# Substitutions in a minibinder against archaeal ribonuclease P protein component 1

The target is archaeal ribonuclease P protein component 1: MISEKNIVQHELIGLEVEVLECTDASKKGLQGTVIDETQSTLILSDTKGESKRIPKAECTFRFSLKGDKIYVLGTLLVGRSADRTKKRLKKW

The starting binder is a helical protein of 91 residues: SDREKLKRILRKNGYELSDEVLEEILNVVREYGDPREQSYRAKEVFKRHGEKDKDLLNFALQVAQAILAGVSDKRLESIANAALELMRRDQ

Co-folded model of the target and the binder:
């Protein structure tokens, strides 16, 4: 059964996103829906339907799904979705 | 130390958490690679210690992520300021 937890762990596409902080200040405050993802970037579609390419490692993000909000340092998102799901807990 | 750095940033912004809670939050970020799990586990830490302030939880977690990722002090300040801005906006 697919759940909210599984969706976040395996795929960012379809989530609402806001760029909270970025080394490139012009990216701060961009909002939209994630429509694609590369190893180093997220592609979001803003409210006007324009695509924006956002460097993962340089930004912090807030993702939203059904009222849940997840705050993420973008460095943690580098890599493709499938590669991220292979990460395991480190011993403490 | 990472704990002392987290504590200093929290105190600079008017927040206080015990050393035990600070270390447990850092350990959540160290142990879980998935930010969704980090958020869930950090909430459990707060609940176990009687902390109810959701804004403080989200702030501490964001700063802990940045500290453990090794971002520059300037970037860490920028991240902390953005988190505070969000909390004020959401009020």
């Amino acid at each position: 059964m697919i759940s909210e937890k599984n969706i976040v762990q395996h795929e960012l596409i379809g989530l609402e996103v806001e760029v909270l902080e970025c080394t490139d200040a012009s990216k701060k405050g961009l909002q939209g829906t994630v429509i694609d993802e590369t190893q180093s970037t997220l592609i979001l579609s803003d409210t006007k339907g324009e695509s924006k390419r956002i460097p993962k490692a340089e930004c912090t993000f807030r993702f939203s799904l059904k009222g849940d909000k997840i705050y993420v340092l973008g460095t943690l998102l580098v890599g493709r979705s499938a590669d991220r799901t292979k990460k395991r807990l480190k011993k403490w | 130390s990472d704990r002392e750095k987290l504590k200093r940033i929290l105190r600079k912004n008017g927040y206080e958490l015990s050393d035990e809670v600070l270390e447990e939050i850092l350990n959540v970020v160290r142990e879980y690679g998935d930010p969704r799990e980090q958020s869930y586990r950090a909430k459990e830490v707060f609940k176990r210690h009687g902390e109810k302030d959701k804004d403080l939880l989200n702030f501490a977690l964001q700063v802990a992520q940045a500290i453990l990722a090794g971002v520059s002090d300037k970037r860490l300040e920028s991240i902390a300021n953005a988190a505070l801005e969000l909390m004020r906006r959401d009020q």

The site centres on the target's strands, where I70, Y71, V72, L73 and L20 offer a largely nonpolar surface alongside the charged E18, E21 and R62. Binder helices 3 and 4 lie against the target's I70 to L73 stretch, while helix 5 forms salt bridges with target E18, E21, K28 and R62.

All structures and outcomes here are computed predictions, and none is measured. Each trial modifies the incumbent, the best design so far, and is compared with it.

## Trial 1: L86Y

Binder L86, on helix 5, rests against target L20, R62 and Y71. L86Y is predicted to make the design bind no differently, so the incumbent stays.

Tyrosine keeps target L20 and Y71 and exchanges R62 for E18. Elsewhere, binder Y32 gains target R88, while binder R75 loses its packing against target E58. The ring seems to be accommodated without net benefit.

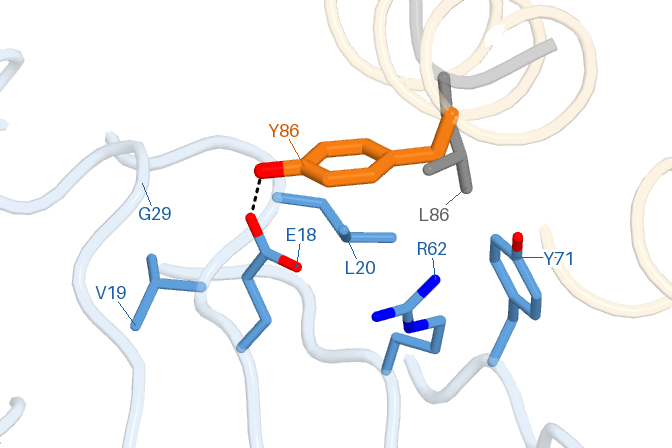
L86Y near target E18, L20, R62 and Y71, with the old side chain gray, the new one orange and target residues blue. Dashes in these pictures mark polar contacts in a single prediction; some don't hold up in repeat predictions, and the text doesn't count them.

## Trial 2: Q65V

Binder Q65, on helix 4, hydrogen-bonds to the backbone of target Y71 and L73 and touches L73 and L76. The computed verdict on Q65V is detrimental.

The variant cannot be placed reliably on the target. Valine's short, nonpolar side chain cannot form hydrogen bonds, so the likely cost is the link to the target's backbone.

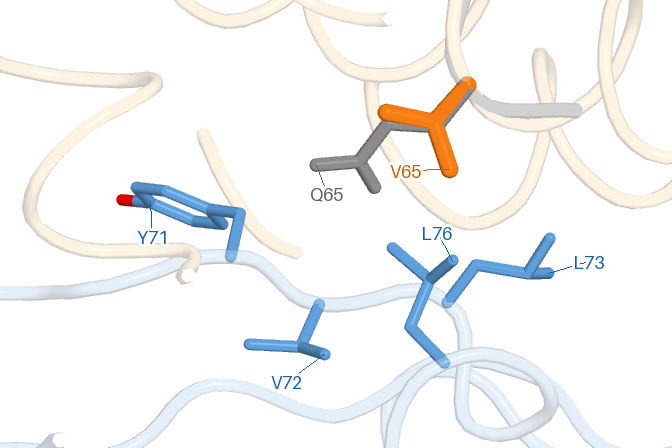
Q65V beside target Y71, V72, L73 and L76.

## Trial 3: R36K

Binder R36, on helix 3, leans on target I70. If you make R36K, predicted binding goes down.

No dependable pose emerges, so contacts cannot explain the loss. Both residues are positive, which suggests that side-chain shape matters here.

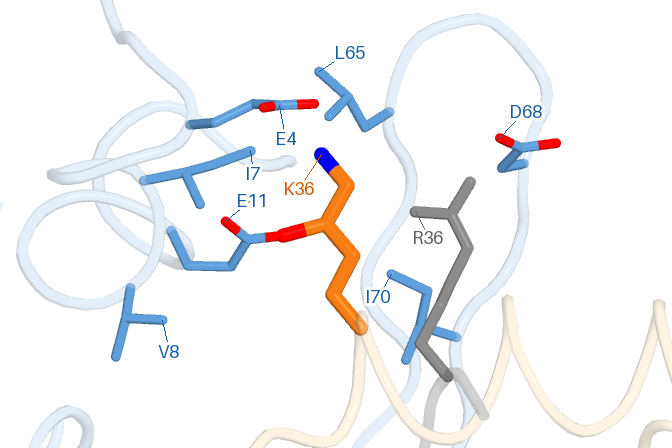
R36K with target V8, L65, D68 and I70.

## Trial 4: A66V

Binder A66, on helix 4, only grazes target L73. With A66V, the modelled grip loosens.

The variant's position on the target is uncertain. Valine may crowd a tight space, and its branching near the backbone suits a helix less well than alanine does.

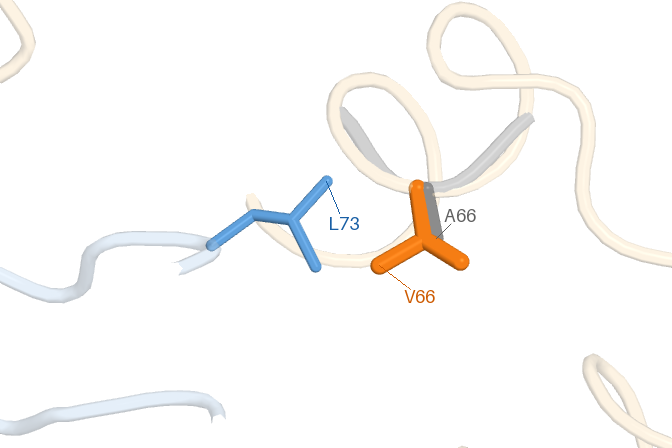
A66V next to target L73.

## Trial 5: N58V

Binder N58, also on helix 4, lies against target Y71. N58V makes the design bind worse in the prediction.

There is no trustworthy complex to inspect. Asparagine's flat, polar amide may fit beside the tyrosine better than a branched hydrocarbon.

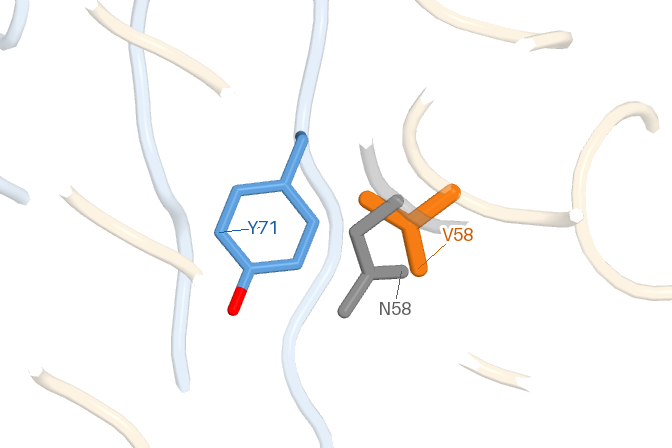
N58V next to target Y71.

## Trial 6: A66I

Binder A66, at the edge of contact with target L73, now becomes isoleucine. The prediction judges A66I detrimental.

No convincing pose results. Valine and isoleucine are both bulkier than alanine and both beta-branched, so these trials cannot separate crowding from a cost to the helix.

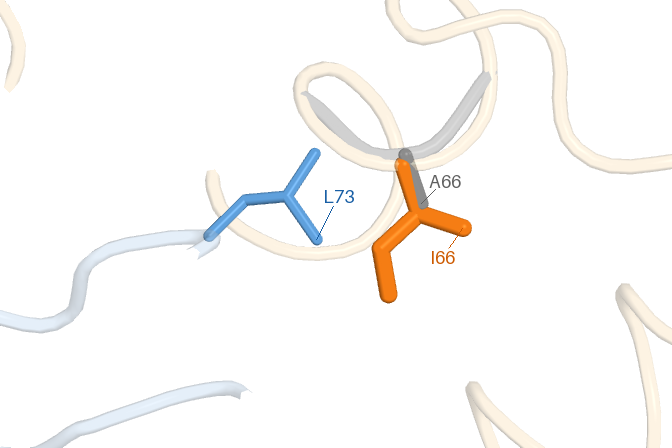
A66I beside target L73.

## Trial 7: R36I

Binder R36, which contacts target I70, now becomes isoleucine. If you make R36I, predicted binding goes up sharply, and this variant becomes the incumbent.

Isoleucine keeps target I70 and adds H10. Its neighbours gain too: binder D34 meets target H10, binder P35 meets target L76, and binder E37 meets target V8. A compact nonpolar residue probably lets the start of helix 3 settle more snugly than the long, charged arginine or lysine allows.

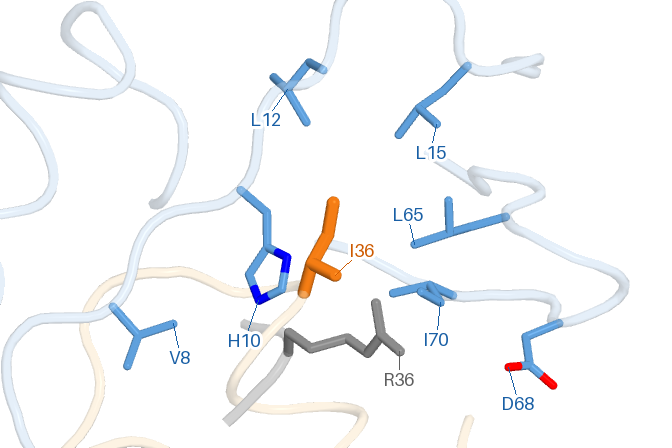
R36I among target V8, H10, L12, L65 and I70.

## Trial 8: P35R

Binder P35, on helix 3, nestles against target V72, L76 and L77. The predicted grip of the P35R variant loosens greatly.

Its placement is unresolved. Arginine would push a long, charged group into a hydrophobic patch, and it may also give up useful rigidity at the start of the helix.

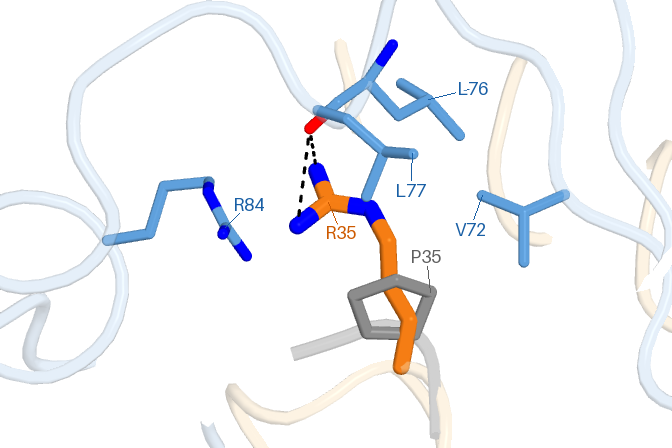
P35R with target V72, L76, L77 and R84.

## Trial 9: S78R

Binder S78, on helix 5, touches and hydrogen-bonds to target E21. S78R is predicted to make the design bind better, and it joins R36I in the incumbent.

Arginine forms a salt bridge with target E21, plausibly a better match for that acid than a neutral hydroxyl. Farther away, binder D34 gains a salt bridge with target R84, and binder R75 loses target T23.

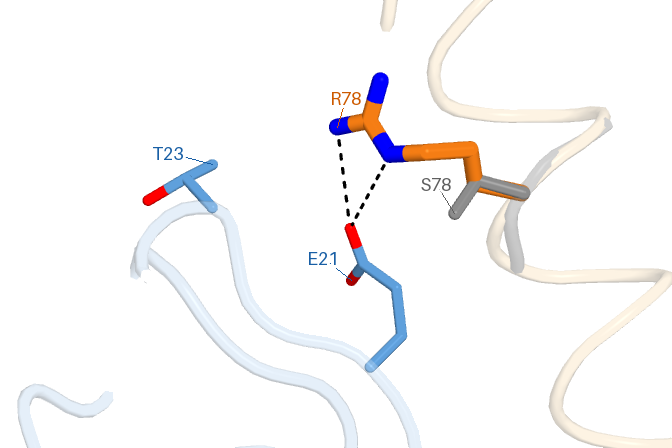
S78R beside target E21 and T23.

## Trial 10: D90E

Binder D90, near the end of helix 5, forms a salt bridge with target R62. The computed verdict on D90E is inconsequential, and aspartate stays.

The longer glutamate keeps that bridge and adds one with target K69, while the bridge from binder D34 to target R84 disappears. These changes may cancel, or an extra ion pair here may be worth little.

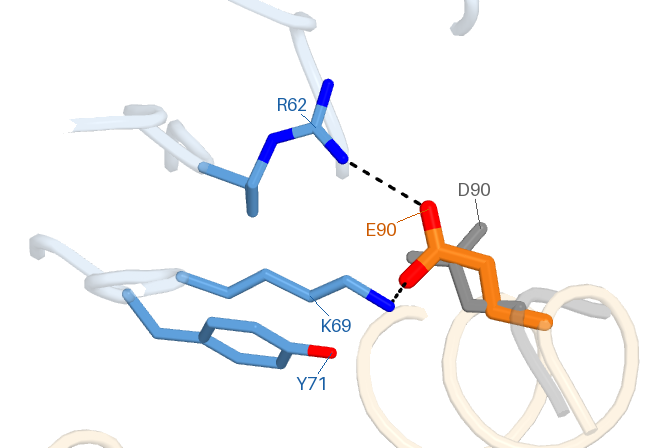
D90E with target R62, K69 and Y71.

## Trial 11: D34L

Binder D34, in the loop before helix 3, touches target Q9 and H10 and pairs with target R84. If you make D34L, predicted binding falls steeply.

Leucine lies against target R84 and T85 with no salt bridge, and binder I36, E37 and Y40 all lose target H10. Aspartate appears to help hold this whole segment against the target's H10 loop.

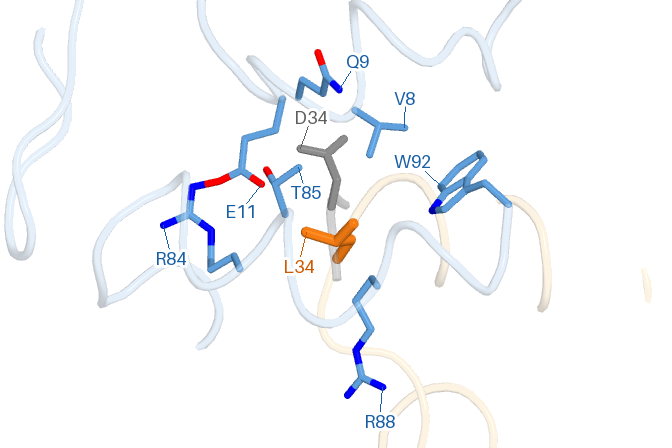
D34L near target Q9, R84 and T85.

## Trial 12: E37R

Binder E37, on helix 3, touches target V8 and hydrogen-bonds to target H10. With E37R, the modelled grip becomes far looser.

Arginine contacts target W92 instead. Binder D34 and Y40 lose their packing against target H10, and D34 also loses its salt bridge. The longer, oppositely charged residue probably disrupts the same network as D34L.

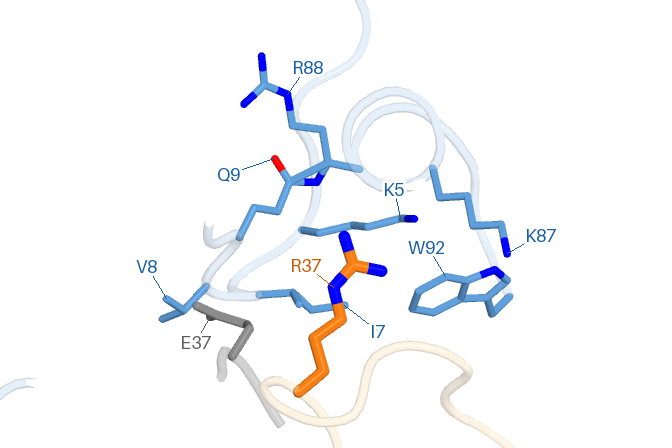
E37R with target V8, Q9 and W92.

## Trial 13: L68K+A82Q

Binder L68, on helix 4, has no consistent target contact, while binder A82, on helix 5, sits against target L20 and E21. L68K+A82Q is predicted to make the design bind far worse.

No reliable pose is available. Lysine could disturb the binder's own packing, or glutamine could crowd the interface, but neither is tested alone.

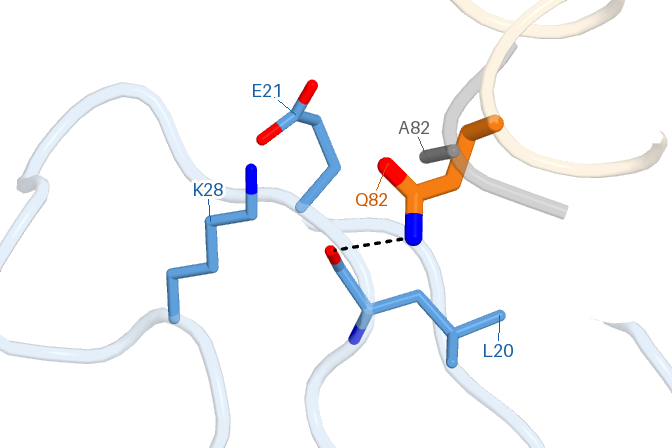
A82Q beside target L20, E21 and K28.

## Trial 14: D90P

Binder D90, the salt-bridge partner of target R62, now becomes proline. The prediction rates D90P detrimental.

Proline makes no lasting target contact, and binder E37 and Y40 lose target H10. Since glutamate is tolerated, the missing negative charge is a plausible cause, though proline may also distort the helix end.

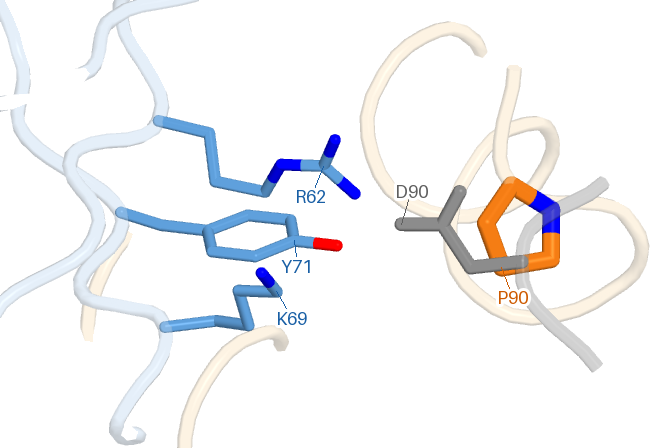
D90P near target R62, K69 and Y71.

## Trial 15: D34R

Binder D34, which contacts target Q9, H10 and R84, now becomes arginine. If you make D34R, expected binding goes down sharply.

The variant has no well-defined pose. Repulsion from target R84 may contribute, but neutral leucine also fares badly, which points to a need for the small acid itself.

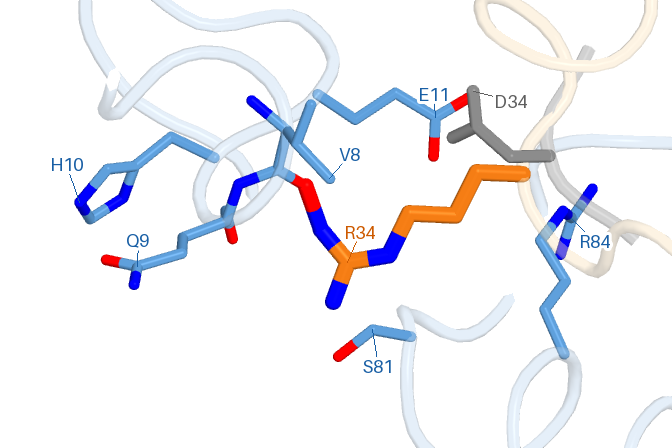
D34R with target Q9, H10 and R84.

## Trial 16: L86A

Binder L86, against target L20, R62 and Y71, now shrinks to alanine. The predicted grip of the L86A variant tightens, and the substitution is carried forward with R36I+S78R.

Alanine still touches target L20, and its backbone hydrogen-bonds to target R62. Binder R75 also gains packing against target E21. Leucine and tyrosine perform alike here, so removing bulk may be what helps, perhaps by letting helix 5 sit closer.

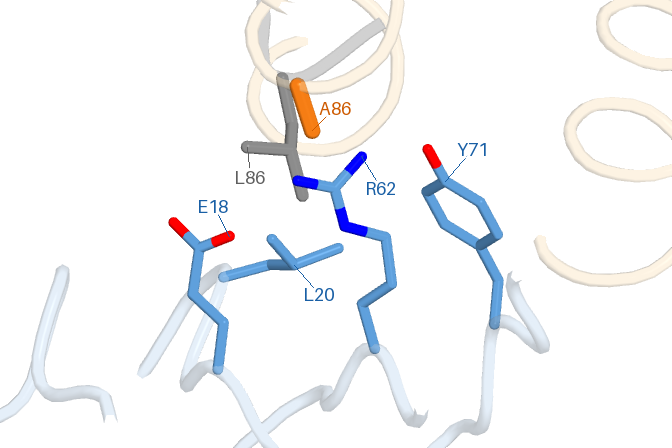
L86A among target E18, L20, R62 and Y71.

## Trial 17: R30I+Q62L

Binder R30, on helix 2, makes no regular target contact. Binder Q62, on helix 4, touches target Y71 and hydrogen-bonds to the backbone of target V72. R30I+Q62L is predicted to make the design bind better, and both enter the incumbent.

Binder I30 likewise has no regular contact, whereas L62 lies across target T60, Y71, V72 and L73. Binder Q65 and I79 lose some packing, and binder A86 loses its hydrogen bond. Leucine's broader nonpolar contact is a plausible reason for the gain, but the paired change prevents crediting either substitution.

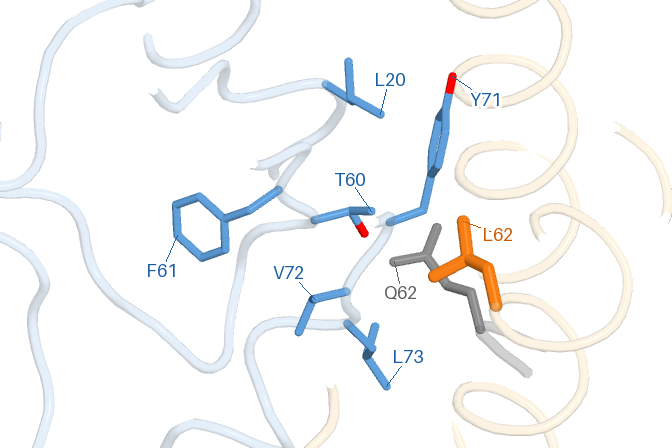
Q62L with target T60, Y71, V72 and L73.

## The best design

The best design carries R30I+R36I+Q62L+S78R+L86A. It is predicted to bind far better than the start, and its interface is modelled with confidence.

Its sequence is: SDREKLKRILRKNGYELSDEVLEEILNVVIEYGDPIEQSYRAKEVFKRHGEKDKDLLNFALLVAQAILAGVSDKRLERIANAALEAMRRDQ

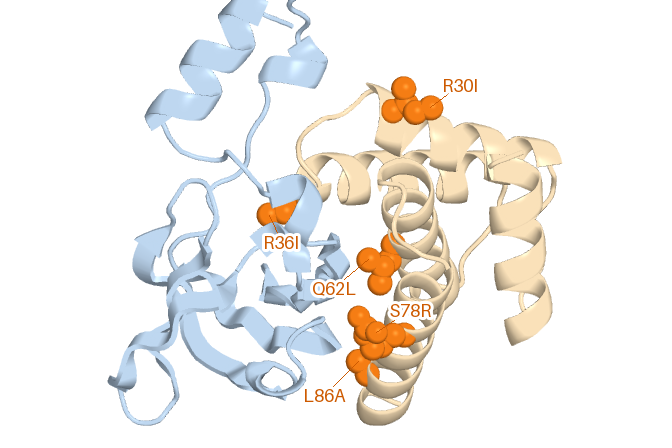
The whole final complex, with the target pale blue, the binder pale orange and side chains that differ from the start as orange spheres.

## What this target wants from a binder

Around the start of binder helix 3, the predictions favor compact nonpolar residues flanked by acids. P35 covers target V72, L76 and L77, and I36 spans target H10 and I70. Binder D34 and E37 engage the target's H10 loop, with D34 also pairing with a target arginine (R80 in the final model). Avoid arginine at all four positions, as well as leucine at 34 and lysine at 36.

On helix 4, they favor N58 against target Y71, Q65 for hydrogen bonding to the target's backbone, and a small A66. Every beta-branched replacement tried at these positions lowers predicted binding. Leucine at 62 is favored, at least together with I30.

On helix 5, they favor complementary charges around small residues. Binder R75 and R78 pair with target E21, and either acid at binder position 90 pairs with target R62, whereas proline there is disfavored. Binder A82 and A86 lie against target L20, though the evidence for small size is direct only at 86.